The target is the cell wall hydrolase SleB domain-containing protein from Pseudomonadota.

Target sequence: MLVVTASLCMAINLYKECRSASDKECQLVNRVVINRMHDSHKTACDIIFAKNQFSWTNSTQKKLQFNSYNDMLAYYKIDDSTQLVRAFENINKSQDQSNQFKTPDNMIYYYDKSIVQPRWAQHMQVAYKTKKFIFYNA

Starting minibinder sequence: NKKYEGLSEEEEKKKIAEDEMVARENALYRAFEKQAKAMKKNAGGKSKRQALIDILNNFYKLESEYLN

Predicted starting complex, target first:
Amino acid sequence: MLVVTASLCMAINLYKECRSASDKECQLVNRVVINRMHDSHKTACDIIFAKNQFSWTNSTQKKLQFNSYNDMLAYYKIDDSTQLVRAFENINKSQDQSNQFKTPDNMIYYYDKSIVQPRWAQHMQVAYKTKKFIFYNA
Amino acid sequence: NKKYEGLSEEEEKKKIAEDEMVARENALYRAFEKQAKAMKKNAGGKSKRQALIDILNNFYKLESEYLN
């Protein structure tokens, strides 16, 4: 029996969320997940599958137990090995404590610039702006 | 040691354990990154499904070795 770990939840999330984003942007997205885990004491899987957090989860219910890797890959529709490796690499870099990647510990919000600015963003301190995203401190 | 200067014995022990776990996690991530680069170079000749399974197997094996 395969159990989807926190790391695998993060990898699936980046696989789905960061198809066209840069590596740095993907690392920042995962940093938001990490910071939310620490802030709320919830698992990465709980953070990622929470309502309205990541749009790809709107059509995909949380499932953390499978009989095989094949069943898990089919369920989450993971068919691109290059993107899966990239997801794991960006998770690793987002967790690097060697000072290559510094972000505020309270950076826990972001949105895609291609959508209308959410009301919650109007009053928050910007942490980073990238080509696709704006990240905010709580 | 300057890193633990000013800490109680209990605080120092806790900090040392935290630092050791962080070091093991960093070692895991470096090992996986190295294997991921090798997998990208050697991906030819495998089916797409088998390449995905190999990535997952390597990650779980490394996680077990470094964190358990």
């Amino acid at each position: 029996m395969l159990v989807v770990t926190a790391s695998l939840c993060m990898a699936i999330n980046l696989y789905k969320e960061c198809r066209s984003a840069s590596d740095k942007e993907c690392q920042l997205v995962n940093r938001v997940v990490i910071n939310r885990m620490h802030d709320s004491h919830k698992t990465a899987c709980d953070i990622i599958f929470a309502k309205n957090q990541f749009s790809w989860t709107n059509s995909t219910q949380k499932k953390l137990q499978f009989n095989s890797y094949n069943d898990m890959l089919a369920y989450y529709k993971i068919d691109d090995s290059t993107q899966l490796v990239r997801a794991f690499e960006n998770i690793n870099k987002s967790q690097d404590q060697s000072n290559q990647f510094k972000t505020p510990d309270n950076m826990i919000y972001y949105y895609d610039k291609s959508i209308v600015q959410p009301r919650w963003a109007q009053h928050m301190q910007v942490a980073y702006k990238t080509k696709k995203f704006i990240f905010y401190n709580a | 040691n300057k890193k633990y200067e000013g800490l109680s014995e209990e605080e120092e022990k806790k900090k040392i354990a935290e630092d050791e776990m962080v070091a093991r996690e960093n070692a895991l991530y470096r090992a996986f990154e190295k294997q991921a680069k090798a997998m990208k170079k050697n991906a030819g000749g495998k089916s797409k499904r088998q390449a995905l399974i190999d990535i997952l197997n390597n990650f779980y094996k490394l996680e077990s070795e470094y964190l358990n």

All structures and outcomes here are computed predictions, not verified by measurement.

The first design carries V22->R, and its predicted effect on binding, judged against the starting sequence, is an improvement. V22, on the binder's first helix, has no stable partner, whereas the longer arginine reaches target H38, lying against it and forming a hydrogen bond. Farther along the helix, binder Y29 gains contact with target M10, and binder R30 and E33 with target N92. The extra reach may help seat this helix. This design becomes the running best.

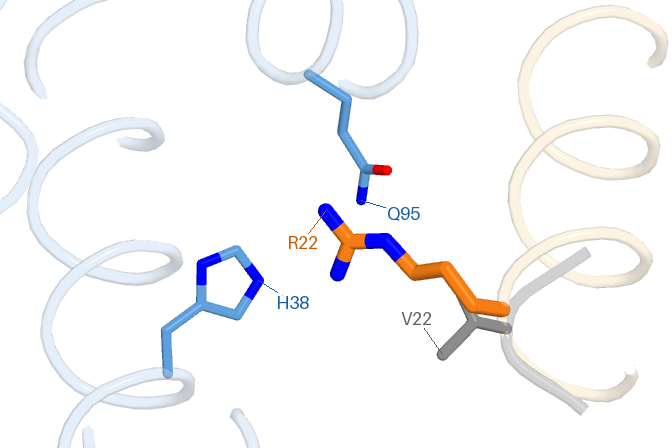
V22->R with target H38 and Q95, the old binder overlaid on the new pose; in close-ups the old side chain is gray, the new one orange and target residues blue. These views use one predicted model apiece and draw its polar contacts as dashes; the text counts only contacts that most of the models share.

If L52->I is introduced into the second helix, binding is expected to stay about the same. The leucine nestles among target L73, I78, D79, S81 and L84. Isoleucine gives up I78 and L84 but picks up target D80, suggesting that either shape of aliphatic side chain fits here. The running best keeps L52.

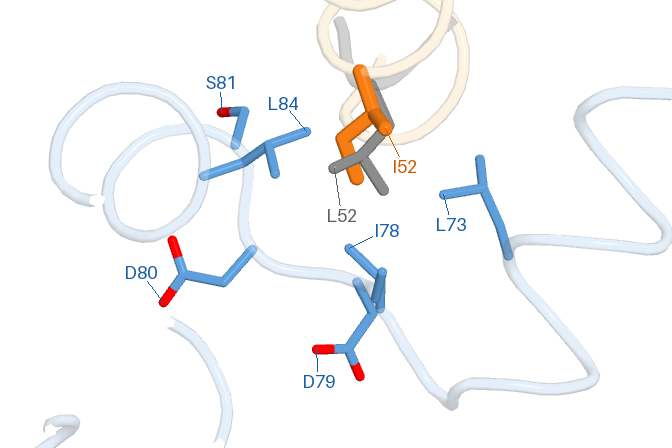
L52->I among target L73, I78, D79, D80, S81 and L84.

The L52->I + Y60->F variant is predicted to bind less tightly than the running best. Y60, on the second helix, hydrogen bonds to the backbone of target V3. Phenylalanine keeps the ring contacts with target L8 and Y69 but has no hydroxyl to make that bond. Since L52->I alone is neutral, the missing hydroxyl is the likely cause. Neither mutation is kept.

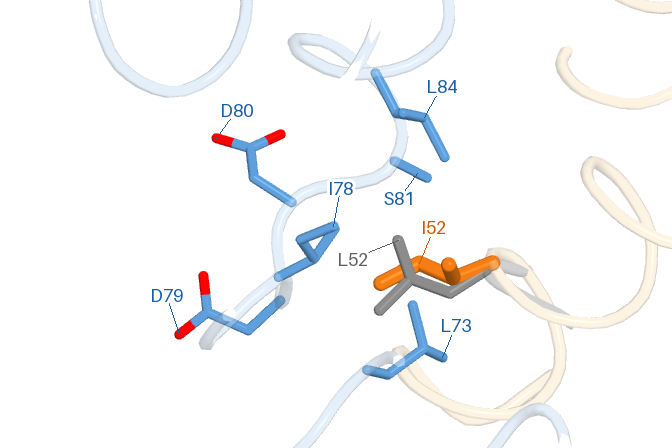
The L52->I mutation of this pair, with target L73, I78, D79, D80, S81 and L84.

The predicted effect of K40->N + I55->F on binding is a large reduction. In the running best, K40 on the first helix touches target V85 and forms a salt bridge with target E89, while I55 on the second sits against target S81, L84, V85 and F88. The variant cannot be placed reliably on the target, so its contacts offer no explanation. A crowding ring and a lost charge pair are both plausible, and both mutations are dropped.

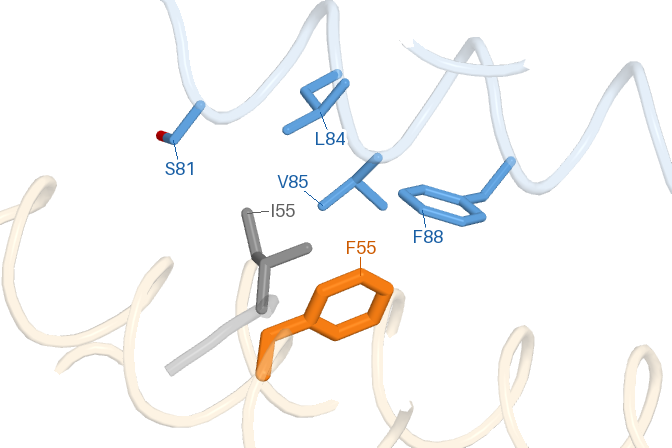
I55->F with target S81, L84, V85 and F88.

If E33->V is introduced into the first helix, modelled binding improves. The glutamate hydrogen bonds to target N92 and pairs with target K93, but it also lies near the negative charge of target E89. Valine instead rests against target F88 and E89. Binder K37 now forms a salt bridge with E89, and binder Y29 and A36 reach target F88 and V85, respectively. Less repulsion and better nonpolar packing probably outweigh the losses, which include the hydrogen bond from binder R22 to target H38. V33 is carried forward.

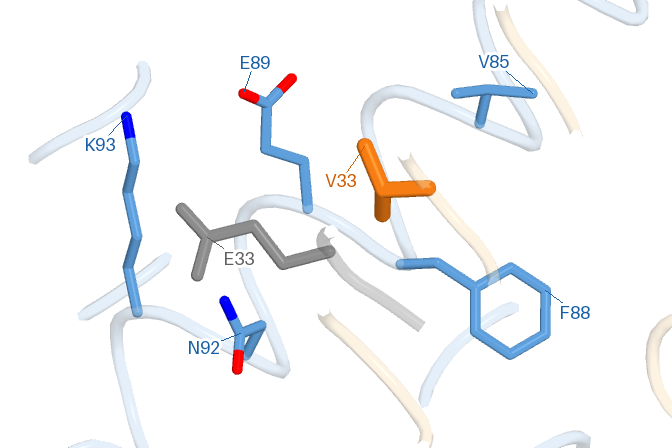
E33->V with target V85, F88, E89, N92 and K93.

The R22->V + K40->I variant is computed to bind more tightly than the running best. By now R22 only grazes target Q95, as does the restored valine, so the reversal probably costs little. At position 40, lysine's contacts with target S81 and T82, including a hydrogen bond to T82, give way to isoleucine's with target S81 and V85, a reasonable match for a nonpolar side chain. Binder E25 also gains a hydrogen bond to target Q95, and binder N26 bonds to target N92 and Q95. The credit cannot be divided between the mutations, and both enter the running best.

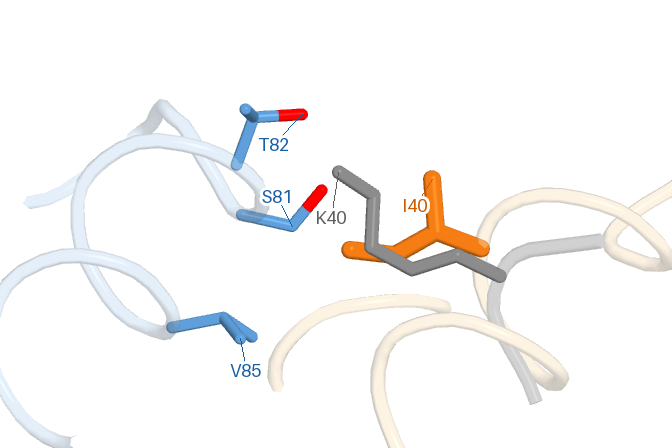
K40->I with target S81, T82 and V85.

Judged against that design, the predicted effect of E25->I is a reduction in binding. Isoleucine cannot accept the hydrogen bond that this first-helix glutamate receives from target Q95, and it hardly meets that residue. The neighboring binder N26 loses its bonds to target N92 and Q95 as well, suggesting that these polar contacts support one another. E25 stays.

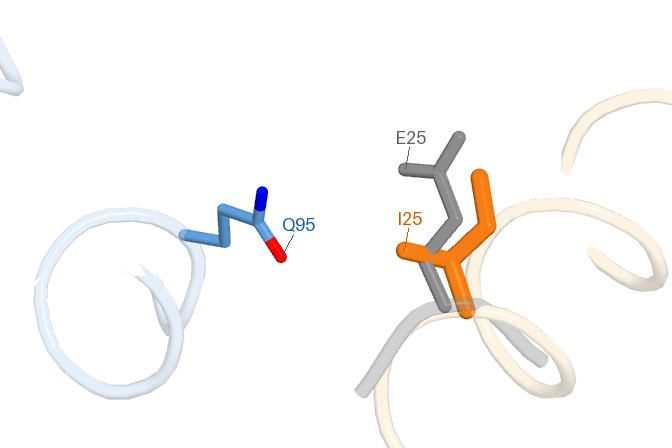
E25->I beside target Q95.

If R30->K + F59->A is introduced, binding is expected to weaken greatly. On the first helix, R30 forms a salt bridge with target D96, whereas the lysine merely brushes target N92. On the second, F59 lies against target S7 and F88, and the small alanine holds no lasting contact. The hydrogen bonds of binder E25 and N26 also vanish. A charge pair and an aromatic contact disappear together, so this design alone cannot assign the loss. It is set aside.

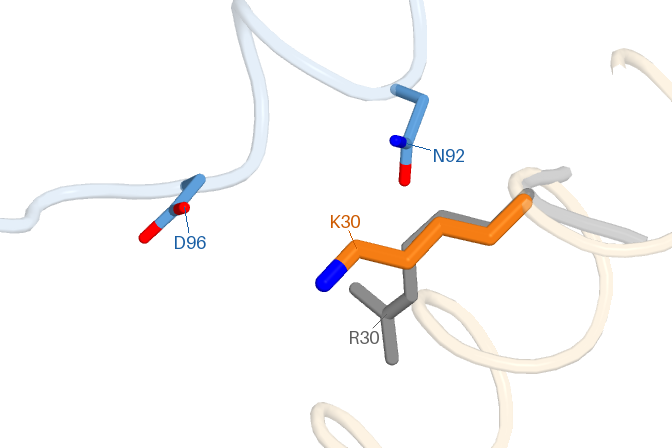
R30->K, from the design with F59->A, beside target N92 and D96.

The V22->L + R30->K variant is predicted to bind about as tightly as the running best. Leucine makes fuller contact with target Q95, although binder E25 loses its hydrogen bond there. This time K30 preserves the salt bridge with target D96. Lysine can apparently stand in for arginine, which points to F59->A as the main problem in the previous design, unless L22 is masking a cost. The running best is unchanged.

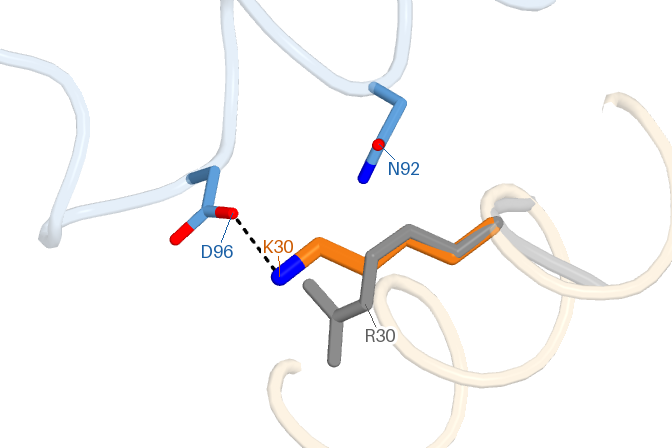
R30->K, from the design with V22->L, beside target N92 and D96.

The computed effect of R49->Y on binding is neutral. R49, on the second helix, hydrogen bonds to target N70 and leans on target L73. Tyrosine contacts target D79 instead, while binder K48 gains a salt bridge to that same aspartate. One set of interactions seems to compensate for the other, and R49 is retained.

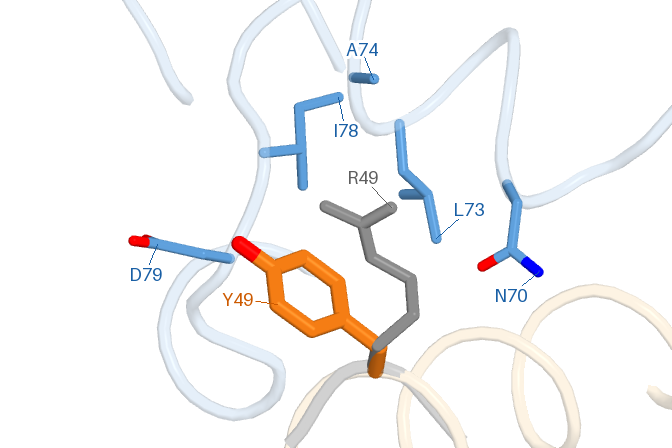
R49->Y with target N70, L73, A74, I78 and D79.

If E25->K is introduced, predicted binding weakens. The lysine finds no consistent partner, so the hydrogen bond to target Q95 is gone. Binder N26 again loses its bonds, and binder R30 loses its salt bridge with target D96. With both isoleucine and lysine falling short, the position appears to need a hydrogen bond acceptor, and polarity alone is not enough. The mutation is not kept.

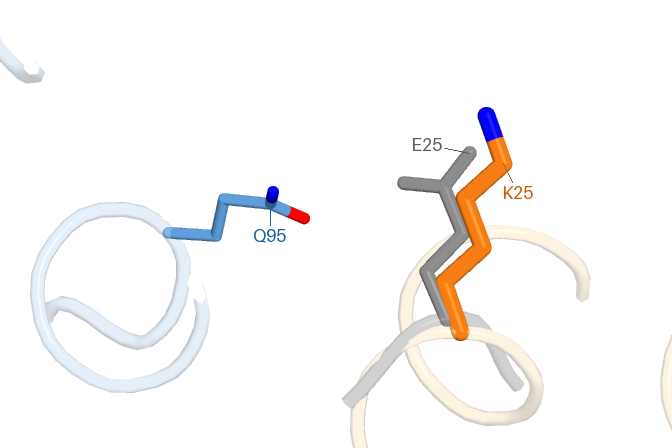
E25->K beside target Q95.

The F59->I variant is expected to bind less tightly than the running best. Isoleucine still meets target F88 but no longer reaches target S7. Binder Y29 also loses its hydrogen bond to S7, and binder N26 its bonds to target N92 and Q95. The broad phenyl ring probably spans this site in a way that a smaller side chain cannot, which fits the earlier alanine result. F59 remains.

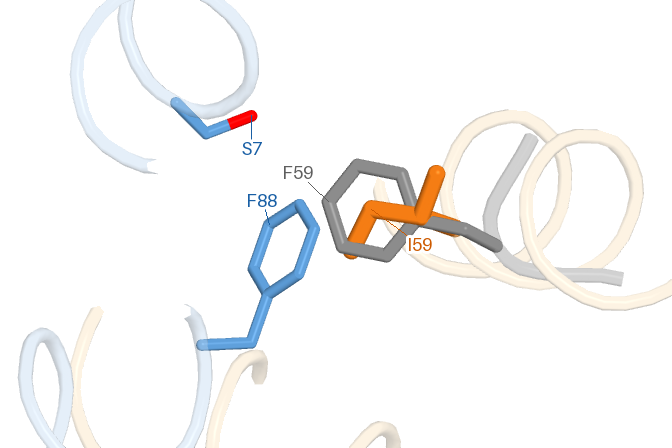
F59->I with target S7 and F88.

The modelled effect of Y29->W + F32->N, both on the first helix, is a large reduction in binding. Tryptophan keeps the tyrosine's packing against target S7, F88, I91 and N92 but lacks its hydrogen bond to S7. The small, polar asparagine gives up the contact that F32 makes with target F88, and the bonds from binder E25 and N26 are lost too. Either mutation could be responsible, and neither is carried forward.

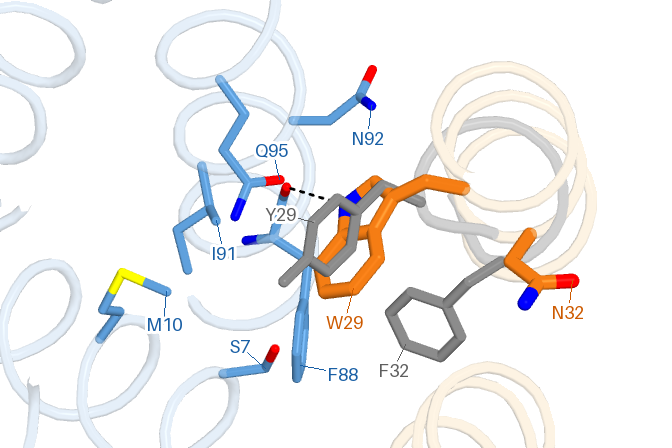
Y29->W + F32->N with target S7, M10, F88, I91, N92 and Q95.

If Y29->F is introduced by itself, binding is predicted to weaken. This is a clean comparison, because only a hydroxyl is removed. The ring still touches target S7, F88, I91 and N92, but the hydrogen bond to S7 goes, along with those made by binder E25 and N26. The hydroxyl may therefore help hold this stretch of helix in position. The running best keeps Y29.

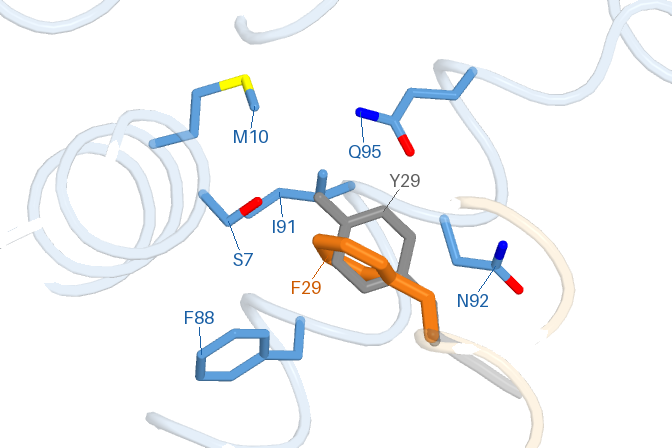
Y29->F with target S7, M10, F88, I91, N92 and Q95.

The N57->K variant is computed to bind more tightly than the running best. Both side chains lie against target Y69 from the second helix, so the local contact does not explain the gain. Nearby, binder I53 gains contact with target Y69, binder L56 reaches target L8, and binder Y60 hydrogen bonds to the backbone of target V3. Binder L52 and I55 lose touch with target L84 and V85, respectively. Lysine's longer chain may let the helix settle a little differently against the aromatic ring. K57 joins the running best.

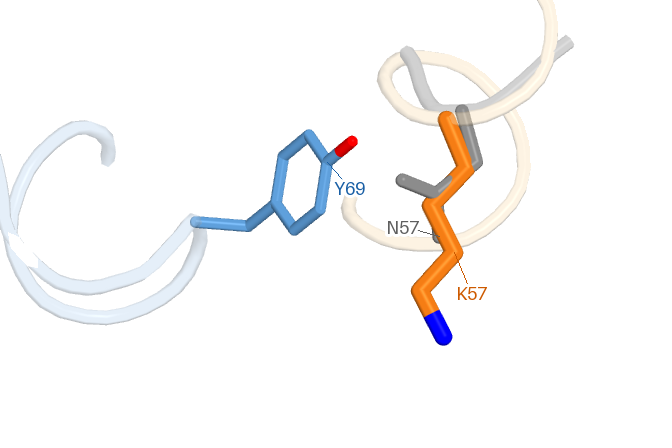
N57->K beside target Y69.

The predicted effect of E25->D + F32->L on binding is a large reduction. Aspartate keeps the charge but is a methylene shorter and scarcely reaches target Q95, and binder N26 loses its hydrogen bonds once more. Leucine still touches target F88, though without an aromatic face. Both mutations look conservative, yet reach, ring shape or both seem to matter. Their effects cannot be separated, and both are discarded.

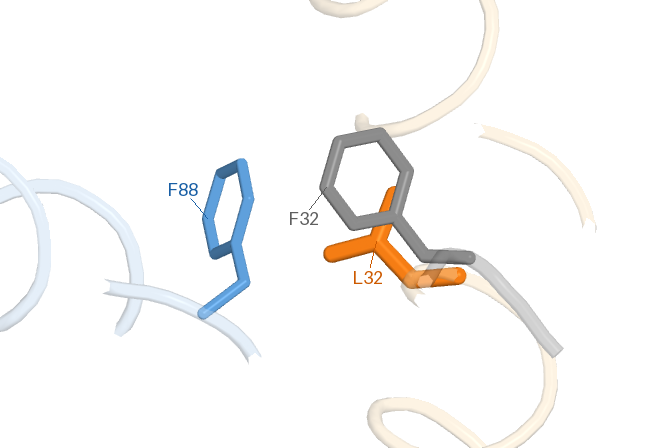
F32->L beside target F88.

The best design overall is thus E33->V + K40->I + N57->K, with position 22 back at its original valine. It is predicted to bind far better than the start, and its interface is modelled with confidence.

Final sequence: NKKYEGLSEEEEKKKIAEDEMVARENALYRAFVKQAKAMIKNAGGKSKRQALIDILKNFYKLESEYLN

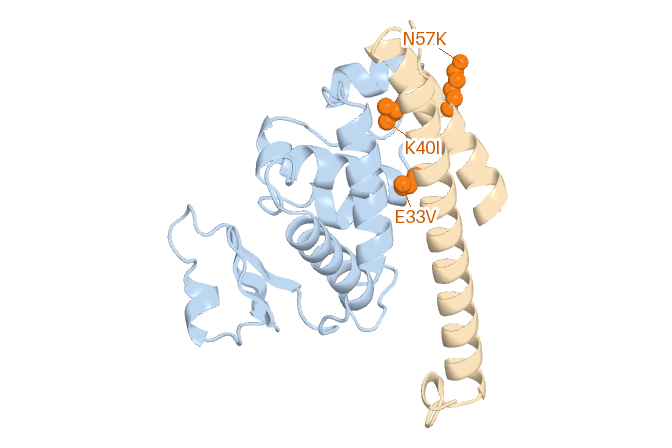
The final complex, with the target pale blue, the binder pale orange and the side chains that differ from the start as orange spheres.

For this target, the predictions favor a nonpolar center with well-placed polar groups around it. Aromatic binder residues Y29, F32 and F59 gather around target F88, while aliphatic V33, A36 and I40 cover target V85. On the binder's second helix, L52, I53 and L56 cover the patch around target Y69 and L73, and lysine is preferred to asparagine at 57. Tyrosine is favored over phenylalanine at binder positions 29 and 60, where the hydroxyls can bond to target S7 and the backbone of target V3.

At the edge, the favored binder has glutamate at 25 to reach target Q95, with N26 bonding to target N92 and Q95 and K37 pairing with target E89. Binder positions 22, 30, 49 and 52 appear to allow some variation. The predictions argue against putting a negative charge at 33 beside target E89, removing either tyrosine hydroxyl, shrinking F59 or losing the acceptor at 25. Replacing the ring at 32 or adding bulk at 55 also looks risky, although that evidence comes only from paired mutations.